# A nanobody against a Paenibacillus DinB-like domain-containing protein

The target was a DinB-like domain-containing protein from Paenibacillus, possibly a single domain of it: MEIELEVIQSMLVKFKSEGKWTLQAISQLSEEDITWSPNQESNSIANLVAHIRGCVHSRIETIFYDIADSRDRDKEFEYGLKMSIEEAYNMTKESFDIIIQYLEHLSFNPNLLLSQPFTNRPLLYSVK

The starting binder was a nanobody (VHH): EVQLVESGGGVVQPGGSLRLSCAASGSTISSSTMAWYRQAPGKQRELVALIFSSGRALSADSVKGRFTISRVNAKDTVYLQMNSLRPEDTALYYCYMLLIDPPTIEDYWGQGTLVTVSS

In silico complex, binder last:
């Protein structure tokens, strides 16, 4: 088995599990919890959800799916960014689903991981 | 037991159209992200199109503008409308179901339906 395939398969297992736990955690929060931050220099949960969704858009949707880049990165870090529980849940679910489907695609072509524009950094090997 | 059954494959001339169906049994699809993959002879399986539970869809660049994924949750069925077919679209087409909705984690593959584009 190629090292690249082992890495991709480990990522698939991890992202599926983390997706479940993250969605479960979001569903237990209030909208106040989601939008809260202790000061203007700290990210709220809403900021993190929006940032992850924006990264997935700019890295996977624009490159693999050839979608026009509509990301507004400044908005992702806006102090006091408001987000409902449903919005946070759905944005997070979409992020994980897109990542997992892309990793499934790569698992059939593990050498593509090294040739993707965002993977020109050294690969990390997971210990299983 | 959850099963995905694809249908609608066949032989068609270049420029023709086909509509693939994927019917789920043993589970609903309303909370699942659904996808179509394909594997051409001598090639690796590749993602063709993805549709979220919301109905929002994404298509791979190679089929963009020609293939449309859709879903009818009431029938637990996903479709792939394939237009302007080319010989390079010849492949075994697979349905894939992904559900990550606590407490549930499920994913499933169909058996595939063959599409042949030839003159």
């Amino acid at each position: 088995m190629e090292i690249e395939l082992e890495v991709i398969q480990s990522m698939l297992v991890k992202f599926k599990s983390e997706g479940k736990w993250t969605l479960q955690a979001i569903s237990q929060l209030s909208e106040e919890d989601i939008t809260w931050s202790p000061n203007q220099e700290s990210n709220s949960i809403a900021n993190l959800v929006a940032h992850i969704r924006g990264c997935v858009h700019s890295r996977i949707e624009t490159i693999f799916y050839d979608i026009a880049d509509s990301r507004d990165r400044d908005k992702e870090f806006e102090y006091g960014l408001k987000m409902s529980i449903e919005e946070a849940y759905n944005m997070t679910k979409e992020s994980f689903d897109i990542i997992i489907q892309y990793l499934e695609h790569l698992s059939f072509n593990p050498n593509l991981l090294l040739s993707q524009p965002f993977t020109n950094r050294p690969l990390l090997y997971s210990v299983k | 037991e959850v099963q995905l059954v694809e249908s609608g494959g066949g032989v068609v001339q270049p420029g023709g159209s086909l509509r693939l169906s994927c019917a789920a049994s043993g589970s609903t699809i309303s909370s699942s992200t659904m996808a179509w993959y394909r594997q051409a002879p001598g090639k690796q399986r590749e993602l063709v199109a993805l549709i979220f539970s919301s109905g929002r869809a994404l298509s791979a660049d190679s089929v963009k503008g020609r293939f449309t994924i859709s879903r009818v949750n009431a029938k637990d069925t996903v479709y792939l409308q394939m237009n302007s077919l080319r010989p390079e679209d010849t492949a075994l087409y697979y349905c894939y179901m992904l559900l990550i909705d606590p407490p549930t984690i499920e994913d499933y593959w169909g058996q595939g339906t063959l599409v042949t584009v030839s003159s």

The site was mostly helical. The nanobody's CDR3 loop lay against target Lys16, Gly19, Lys20 and Leu23, while CDR1 and CDR2 faced an acidic region containing target Glu61, Glu94 and Asp97. Framework residues covered target Phe64, Tyr65, His105 and Phe108. Residues are numbered sequentially along each chain, without an antibody numbering scheme. All structures and binding effects described here were inferred by computation, and none was observed experimentally.

## CDR1 and CDR2 beside the acidic region

The first design carried Thr33Ile in CDR1, where the threonine packed against target Asp97 and hydrogen-bonded to it. Predicted affinity fell sharply, and the starting design was kept. The variant could not be placed reliably on the target, so its contacts were unknown. A likely explanation is that isoleucine left the carboxylate facing hydrocarbon in place of a hydrogen-bond donor.

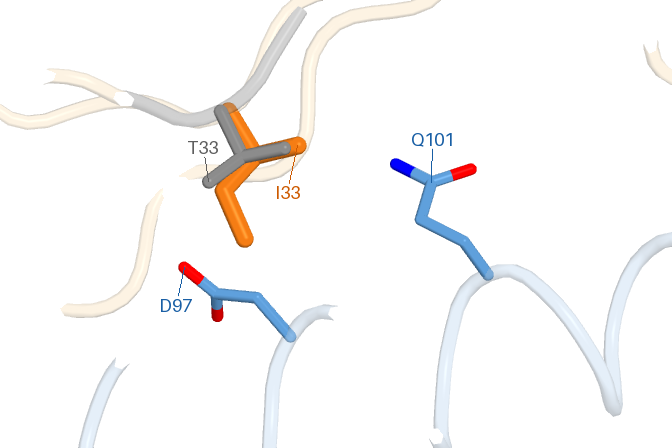
Thr33Ile overlaid on the earlier pose, with the old side chain in gray, the new one in orange, and target Asp97 and Gln101 in blue. Each close-up shows one of several predicted models, with close polar atoms joined by dashes; the description keeps to bonds found in a majority of the models.

In CDR2, Phe52Arg replaced a ring that rested on target Glu94, Asp97 and Ile98. This design was predicted to bind far worse and was set aside. No dependable model of the complex emerged. Although arginine complements acidic neighbors in charge, it probably could not reproduce the fit of a flat, compact ring against the helix.

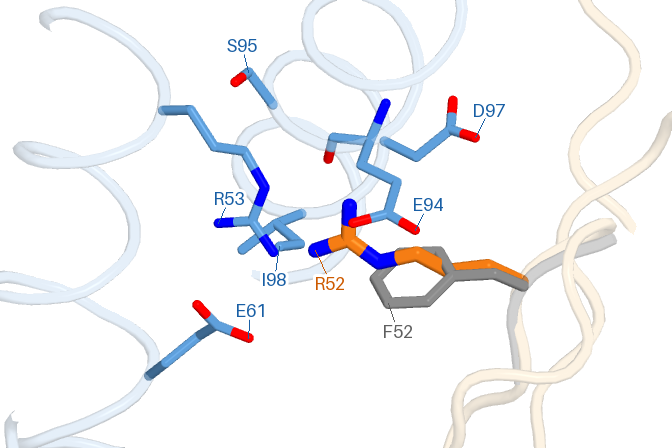
Phe52Arg overlaid on the earlier pose, near target Glu61, Glu94, Asp97 and Ile98.

Ser59Thr added a methyl group to a CDR2 residue that only grazed target Tyr65. Predicted affinity was essentially unchanged, and serine stayed. Threonine made the same marginal contact, suggesting that the methyl group had room but nothing useful to pack against.

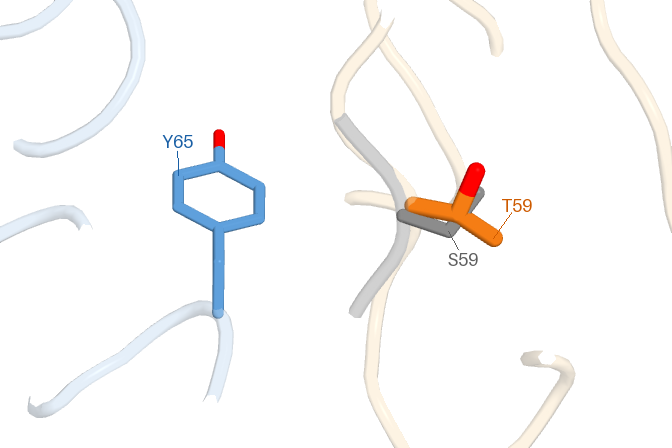
Ser59Thr beside target Tyr65.

Ser59Ala removed the hydroxyl from that same serine at the edge of target Tyr65. The substitution was predicted to impair binding and was not kept. Alanine still brushed the tyrosine, but elsewhere binder Gln44 lost its packing with target Phe108, and binder Ile100 with target Gly19. The local contact did not explain the result. Since threonine was tolerated, a hydroxyl here may help support the nanobody's own conformation.

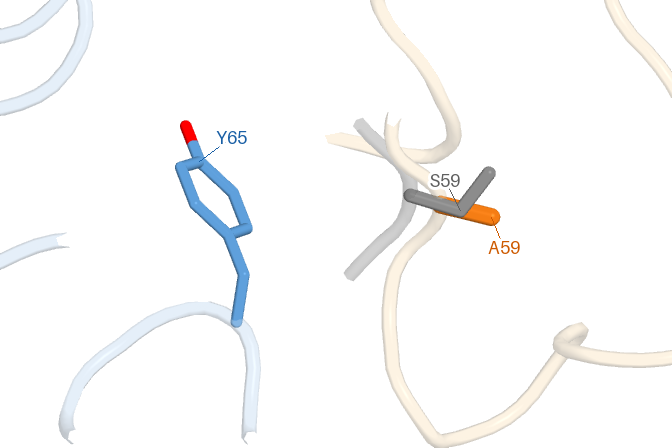
Ser59Ala beside target Tyr65.

## Aliphatic contacts in CDR3 and CDR2

The next design carried Ile100Leu in the binder's CDR3. The isoleucine packed against target Lys16, Gly19 and Lys20 and made a backbone hydrogen bond to target Lys93. Predicted affinity fell, so the starting sequence remained the best design so far. Leucine kept the backbone bond but packed against target Leu23 instead. In the framework, Tyr37 lost its bond to the backbone of target Gln101, and Leu47 lost its packing with target Phe64 and its backbone bond to target His105. Moving the side chain's branch point apparently altered how the wider interface was seated.

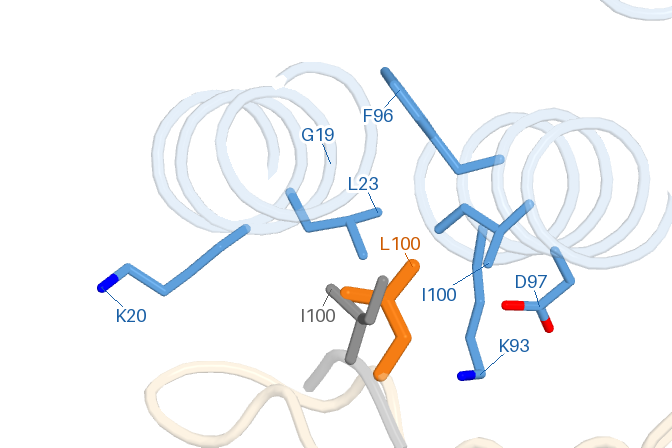
Binder Ile100Leu among target Gly19, Lys20, Leu23 and Lys93.

Leu50Val shortened a CDR2 side chain that lay against target Gln101. Predicted affinity rose, and this became the best design so far, with Val50 carried forward. Valine touched target Tyr65 as well as Gln101, and binder Ser54 gained a hydrogen bond to target Glu94, although binder Ile100 lost contact with target Gly19. The smaller residue may have let CDR2 settle closer to the target, which would explain how removing a carbon added contacts.

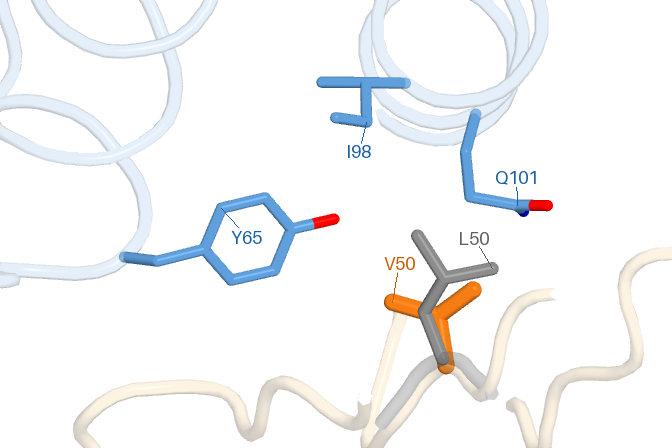
Leu50Val with target Tyr65, Ile98 and Gln101.

## Charged residues on either side of the site

Arg56Tyr removed a CDR2 arginine that formed salt bridges with target Glu61 and Glu94 but also lay near the like-charged target Arg53. Relative to the Val50 design, the substitution was predicted to destabilize the complex severely, and it was dropped. The nanobody adopted a different pose, with Tyr56 against target Tyr65 and Gln101. The salt bridges had probably helped to fix the original orientation.

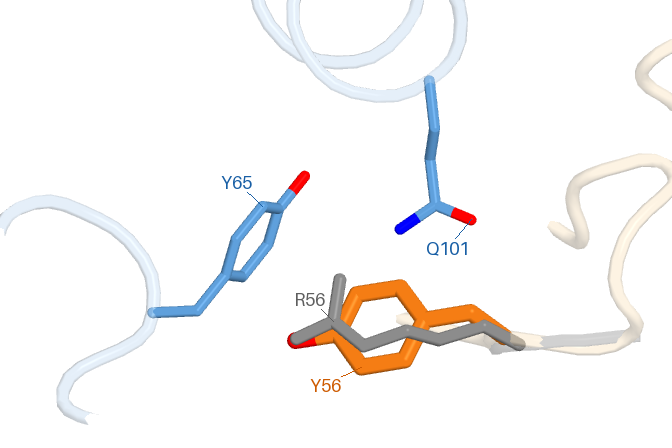
Arg56Tyr with target Tyr65 and Gln101, the earlier binder overlaid on the variant's pose.

In CDR3, Asp107Met replaced another residue in mixed electrostatic surroundings: the aspartate paired with target Lys16 while sitting close to target Glu104. The design was predicted to bind much worse, so aspartate was retained. The variant's placement was too uncertain to assign contacts. Losing the salt bridge presumably cost more than was gained by relieving the repulsion.

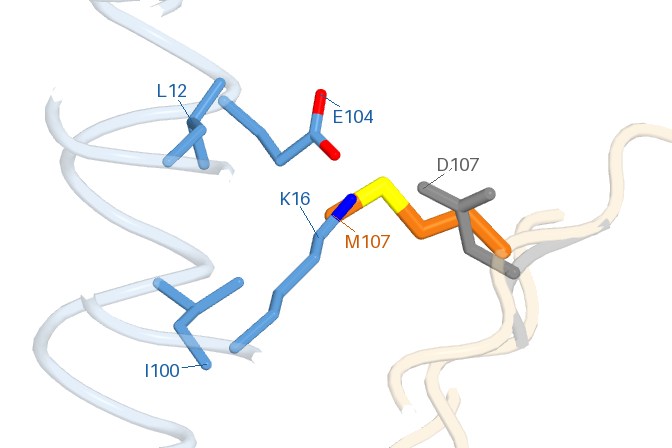
Asp107Met overlaid on the earlier pose, near target Leu12, Lys16, Ile100 and Glu104.

## The CDR3 loop against the helices

Pro102Trp put a large aromatic residue where the binder's proline nestled against target Lys20, Leu23 and Gln24. A steep fall in predicted affinity followed, and the substitution was discarded. No reliable bound arrangement was found. Proline is compact and restricts the backbone, so tryptophan may have both crowded the helix and changed the loop's turn.

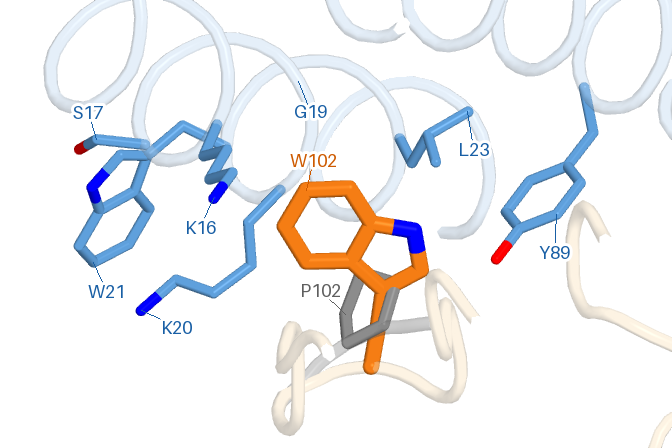
Pro102Trp overlaid on the earlier pose, near target Lys20, Trp21, Leu23 and Tyr89.

Ile100Trp enlarged the binder residue that, in the Val50 design, touched target Lys16 and Lys20 and made the backbone bond to Lys93. This design was predicted to bind worse and was not adopted. Tryptophan packed against target Gly19, Leu23, Lys93, Phe96 and Asp97, and hydrogen-bonded to Asp97. New hydrogen bonds also joined binder Ser53 to target Lys93 and the binder's Pro103 backbone to target Lys20. However, binder Ser54, Leu98 and Asp101 lost their respective interactions with target Glu94, Asp97 and Tyr89. Like leucine, tryptophan gave up packing against Lys16 and Lys20, and its new contacts apparently did not repay the rearrangement.

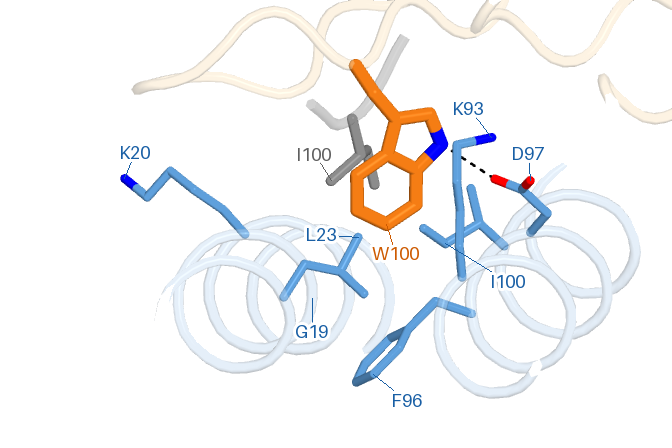
Binder Ile100Trp among target Gly19, Leu23, Lys93, Phe96 and Asp97.

## CDR2 around target Glu94

Phe52Trp kept an aromatic ring where the binder's phenylalanine covered target Glu94, Asp97 and Ile98. It was predicted to impair binding greatly, and phenylalanine stayed. The model gave no trustworthy position for the nanobody. Together with the arginine result, this suggested a space suited to the size and shape of a phenyl ring, where aromatic character alone was insufficient.

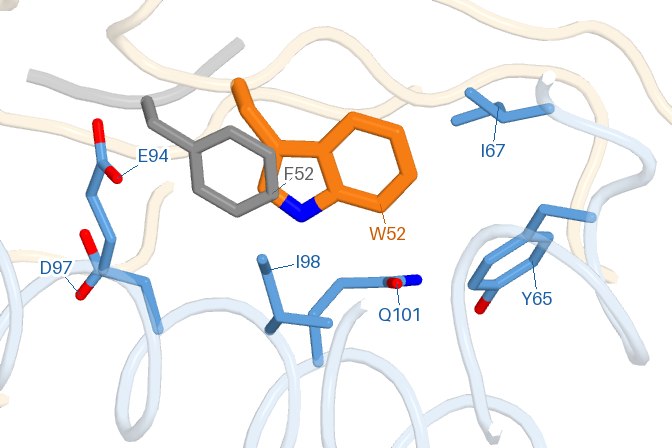
Phe52Trp with target Tyr65, Glu94, Asp97 and Ile98.

Arg56Ser placed a small polar residue where the binder's arginine bridged target Glu61 and Glu94 near Arg53. Predicted affinity fell far below that of the best design so far, which was retained. The bound geometry was uncertain. Because both a large and a small neutral replacement fared badly, the likely common cause was loss of the long, positively charged side chain that reached both glutamates.

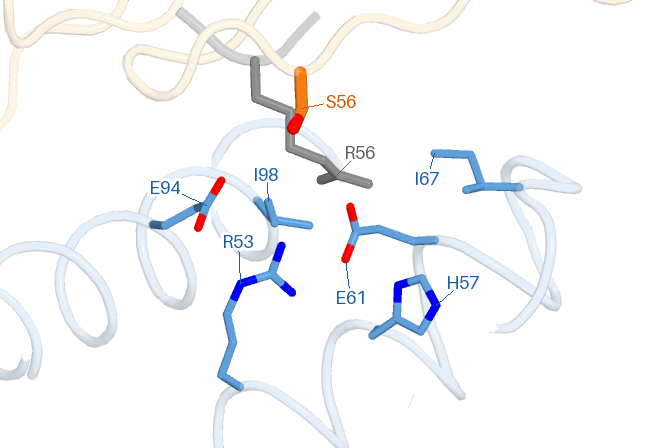
Arg56Ser with target Arg53, His57, Glu61 and Glu94.

## Loop residues near target Lys20 and Lys93

Pro103Ala changed the second of two consecutive CDR3 prolines, one that made only glancing contact with target Lys20. The substitution was predicted to stabilize the complex, and Ala103 joined Val50 in the best design so far. Alanine itself still scarcely reached the target, but its neighbors' contacts changed. Binder Ile100 regained target Gly19, while Pro102 gained a backbone hydrogen bond to target Gln24 and packing against target Tyr89. In exchange, Pro102 left target Lys20, and binder Asp101 lost its bond to Tyr89. Releasing one proline's constraint probably let the loop fit the helices more closely.

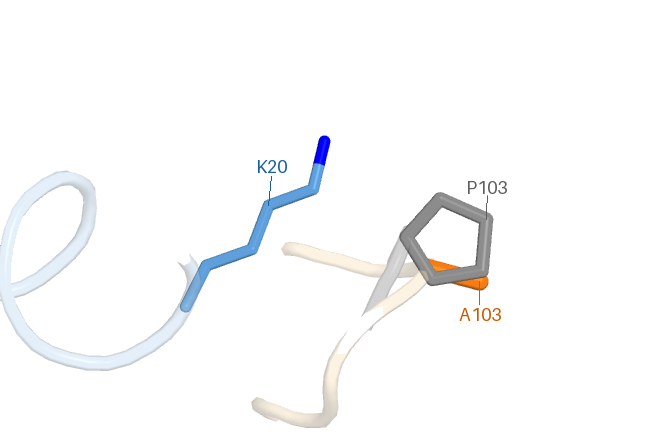
Pro103Ala beside target Lys20.

On this background, Ile100Thr introduced a hydroxyl where the binder's isoleucine lay against target Lys16, Gly19 and Lys20. The design was predicted to bind far worse and was rejected. Threonine kept the backbone bond to target Lys93, packed against that residue and hydrogen-bonded to target Asp97, while binder Ile105 picked up target Gly19. Binder Thr33 lost its packing with target Gln101, and framework Arg45 and Leu47 lost backbone bonds to target Asn109 and His105. Threonine branches at the same carbon as isoleucine but is smaller and polar. The three replacements together implied that this position depended on both shape and hydrophobicity.

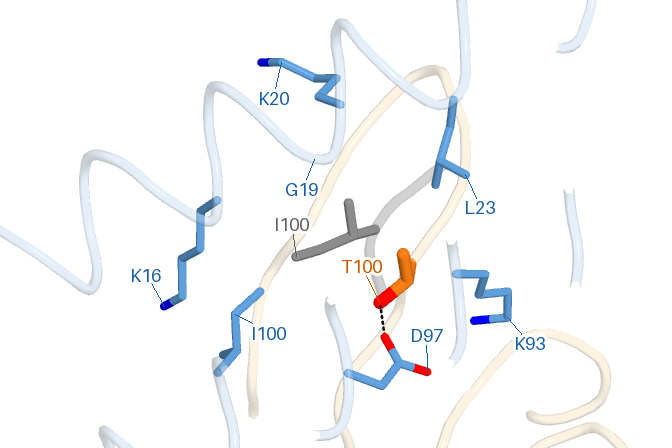
Binder Ile100Thr among target Lys16, Gly19, Lys20, Lys93 and Asp97.

Ser31Leu altered a CDR1 residue that hydrogen-bonded through its backbone to target Lys93. Predicted affinity held about level, and the substitution was not carried forward. Leucine preserved the bond, although binder Val50 lost contact with target Gln101. The tolerance probably arose because the interaction at position 31 did not involve the side chain.

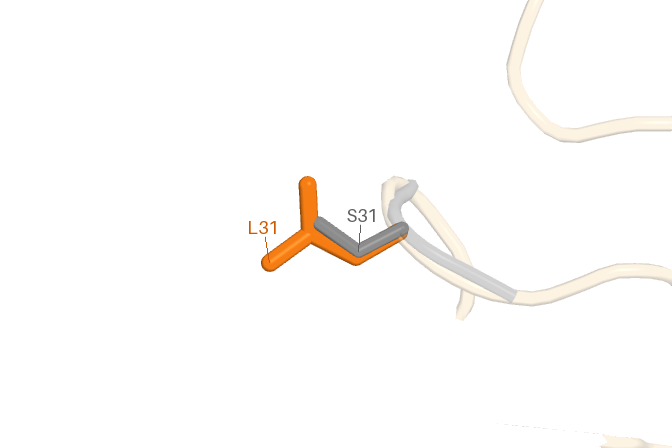
Ser31Leu, with no target residue near enough to be drawn.

## The interface as a whole

The best design overall combined Leu50Val and Pro103Ala and was predicted to bind far better than the starting nanobody, with a confidently modelled interface.

Its sequence was: EVQLVESGGGVVQPGGSLRLSCAASGSTISSSTMAWYRQAPGKQRELVAVIFSSGRALSADSVKGRFTISRVNAKDTVYLQMNSLRPEDTALYYCYMLLIDPATIEDYWGQGTLVTVSS

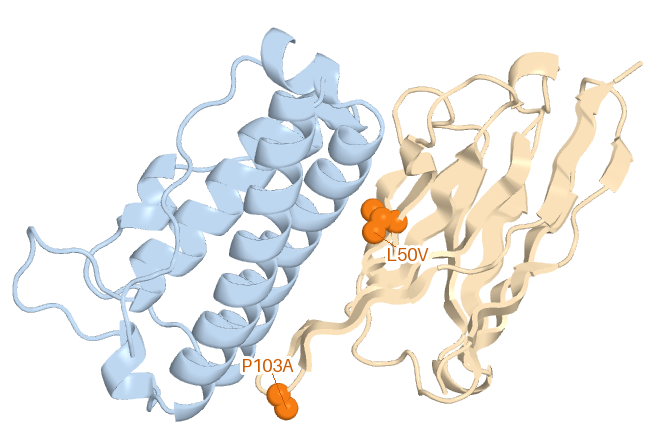
The whole final complex, with the target in pale blue, the binder in pale orange, and the Val50 and Ala103 side chains as orange spheres.

The predictions favored a binder that met the acidic region with a hydroxyl at Thr33 for target Asp97, a phenyl ring at Phe52 over target Glu94 and Ile98, and a long cation at Arg56 for target Glu61 and Glu94. In CDR3, they favored Ile100 against target Lys16, Gly19 and Lys20, a compact Pro102, and an acidic Asp107 paired with target Lys16. Framework Tyr37, Leu47 and Trp109 covered the target's aromatic patch in the model, although no substitution tested them.

The substitutions to avoid, on these predictions, were those that removed a salt bridge or the Thr33 hydroxyl, enlarged positions 52 or 102, or reshaped binder position 100. Position 59 accepted serine or threonine, and position 31 tolerated leucine. Both predicted gains came from modestly smaller residues, Val50 and Ala103, which appeared to let the neighboring contact residues fit more closely.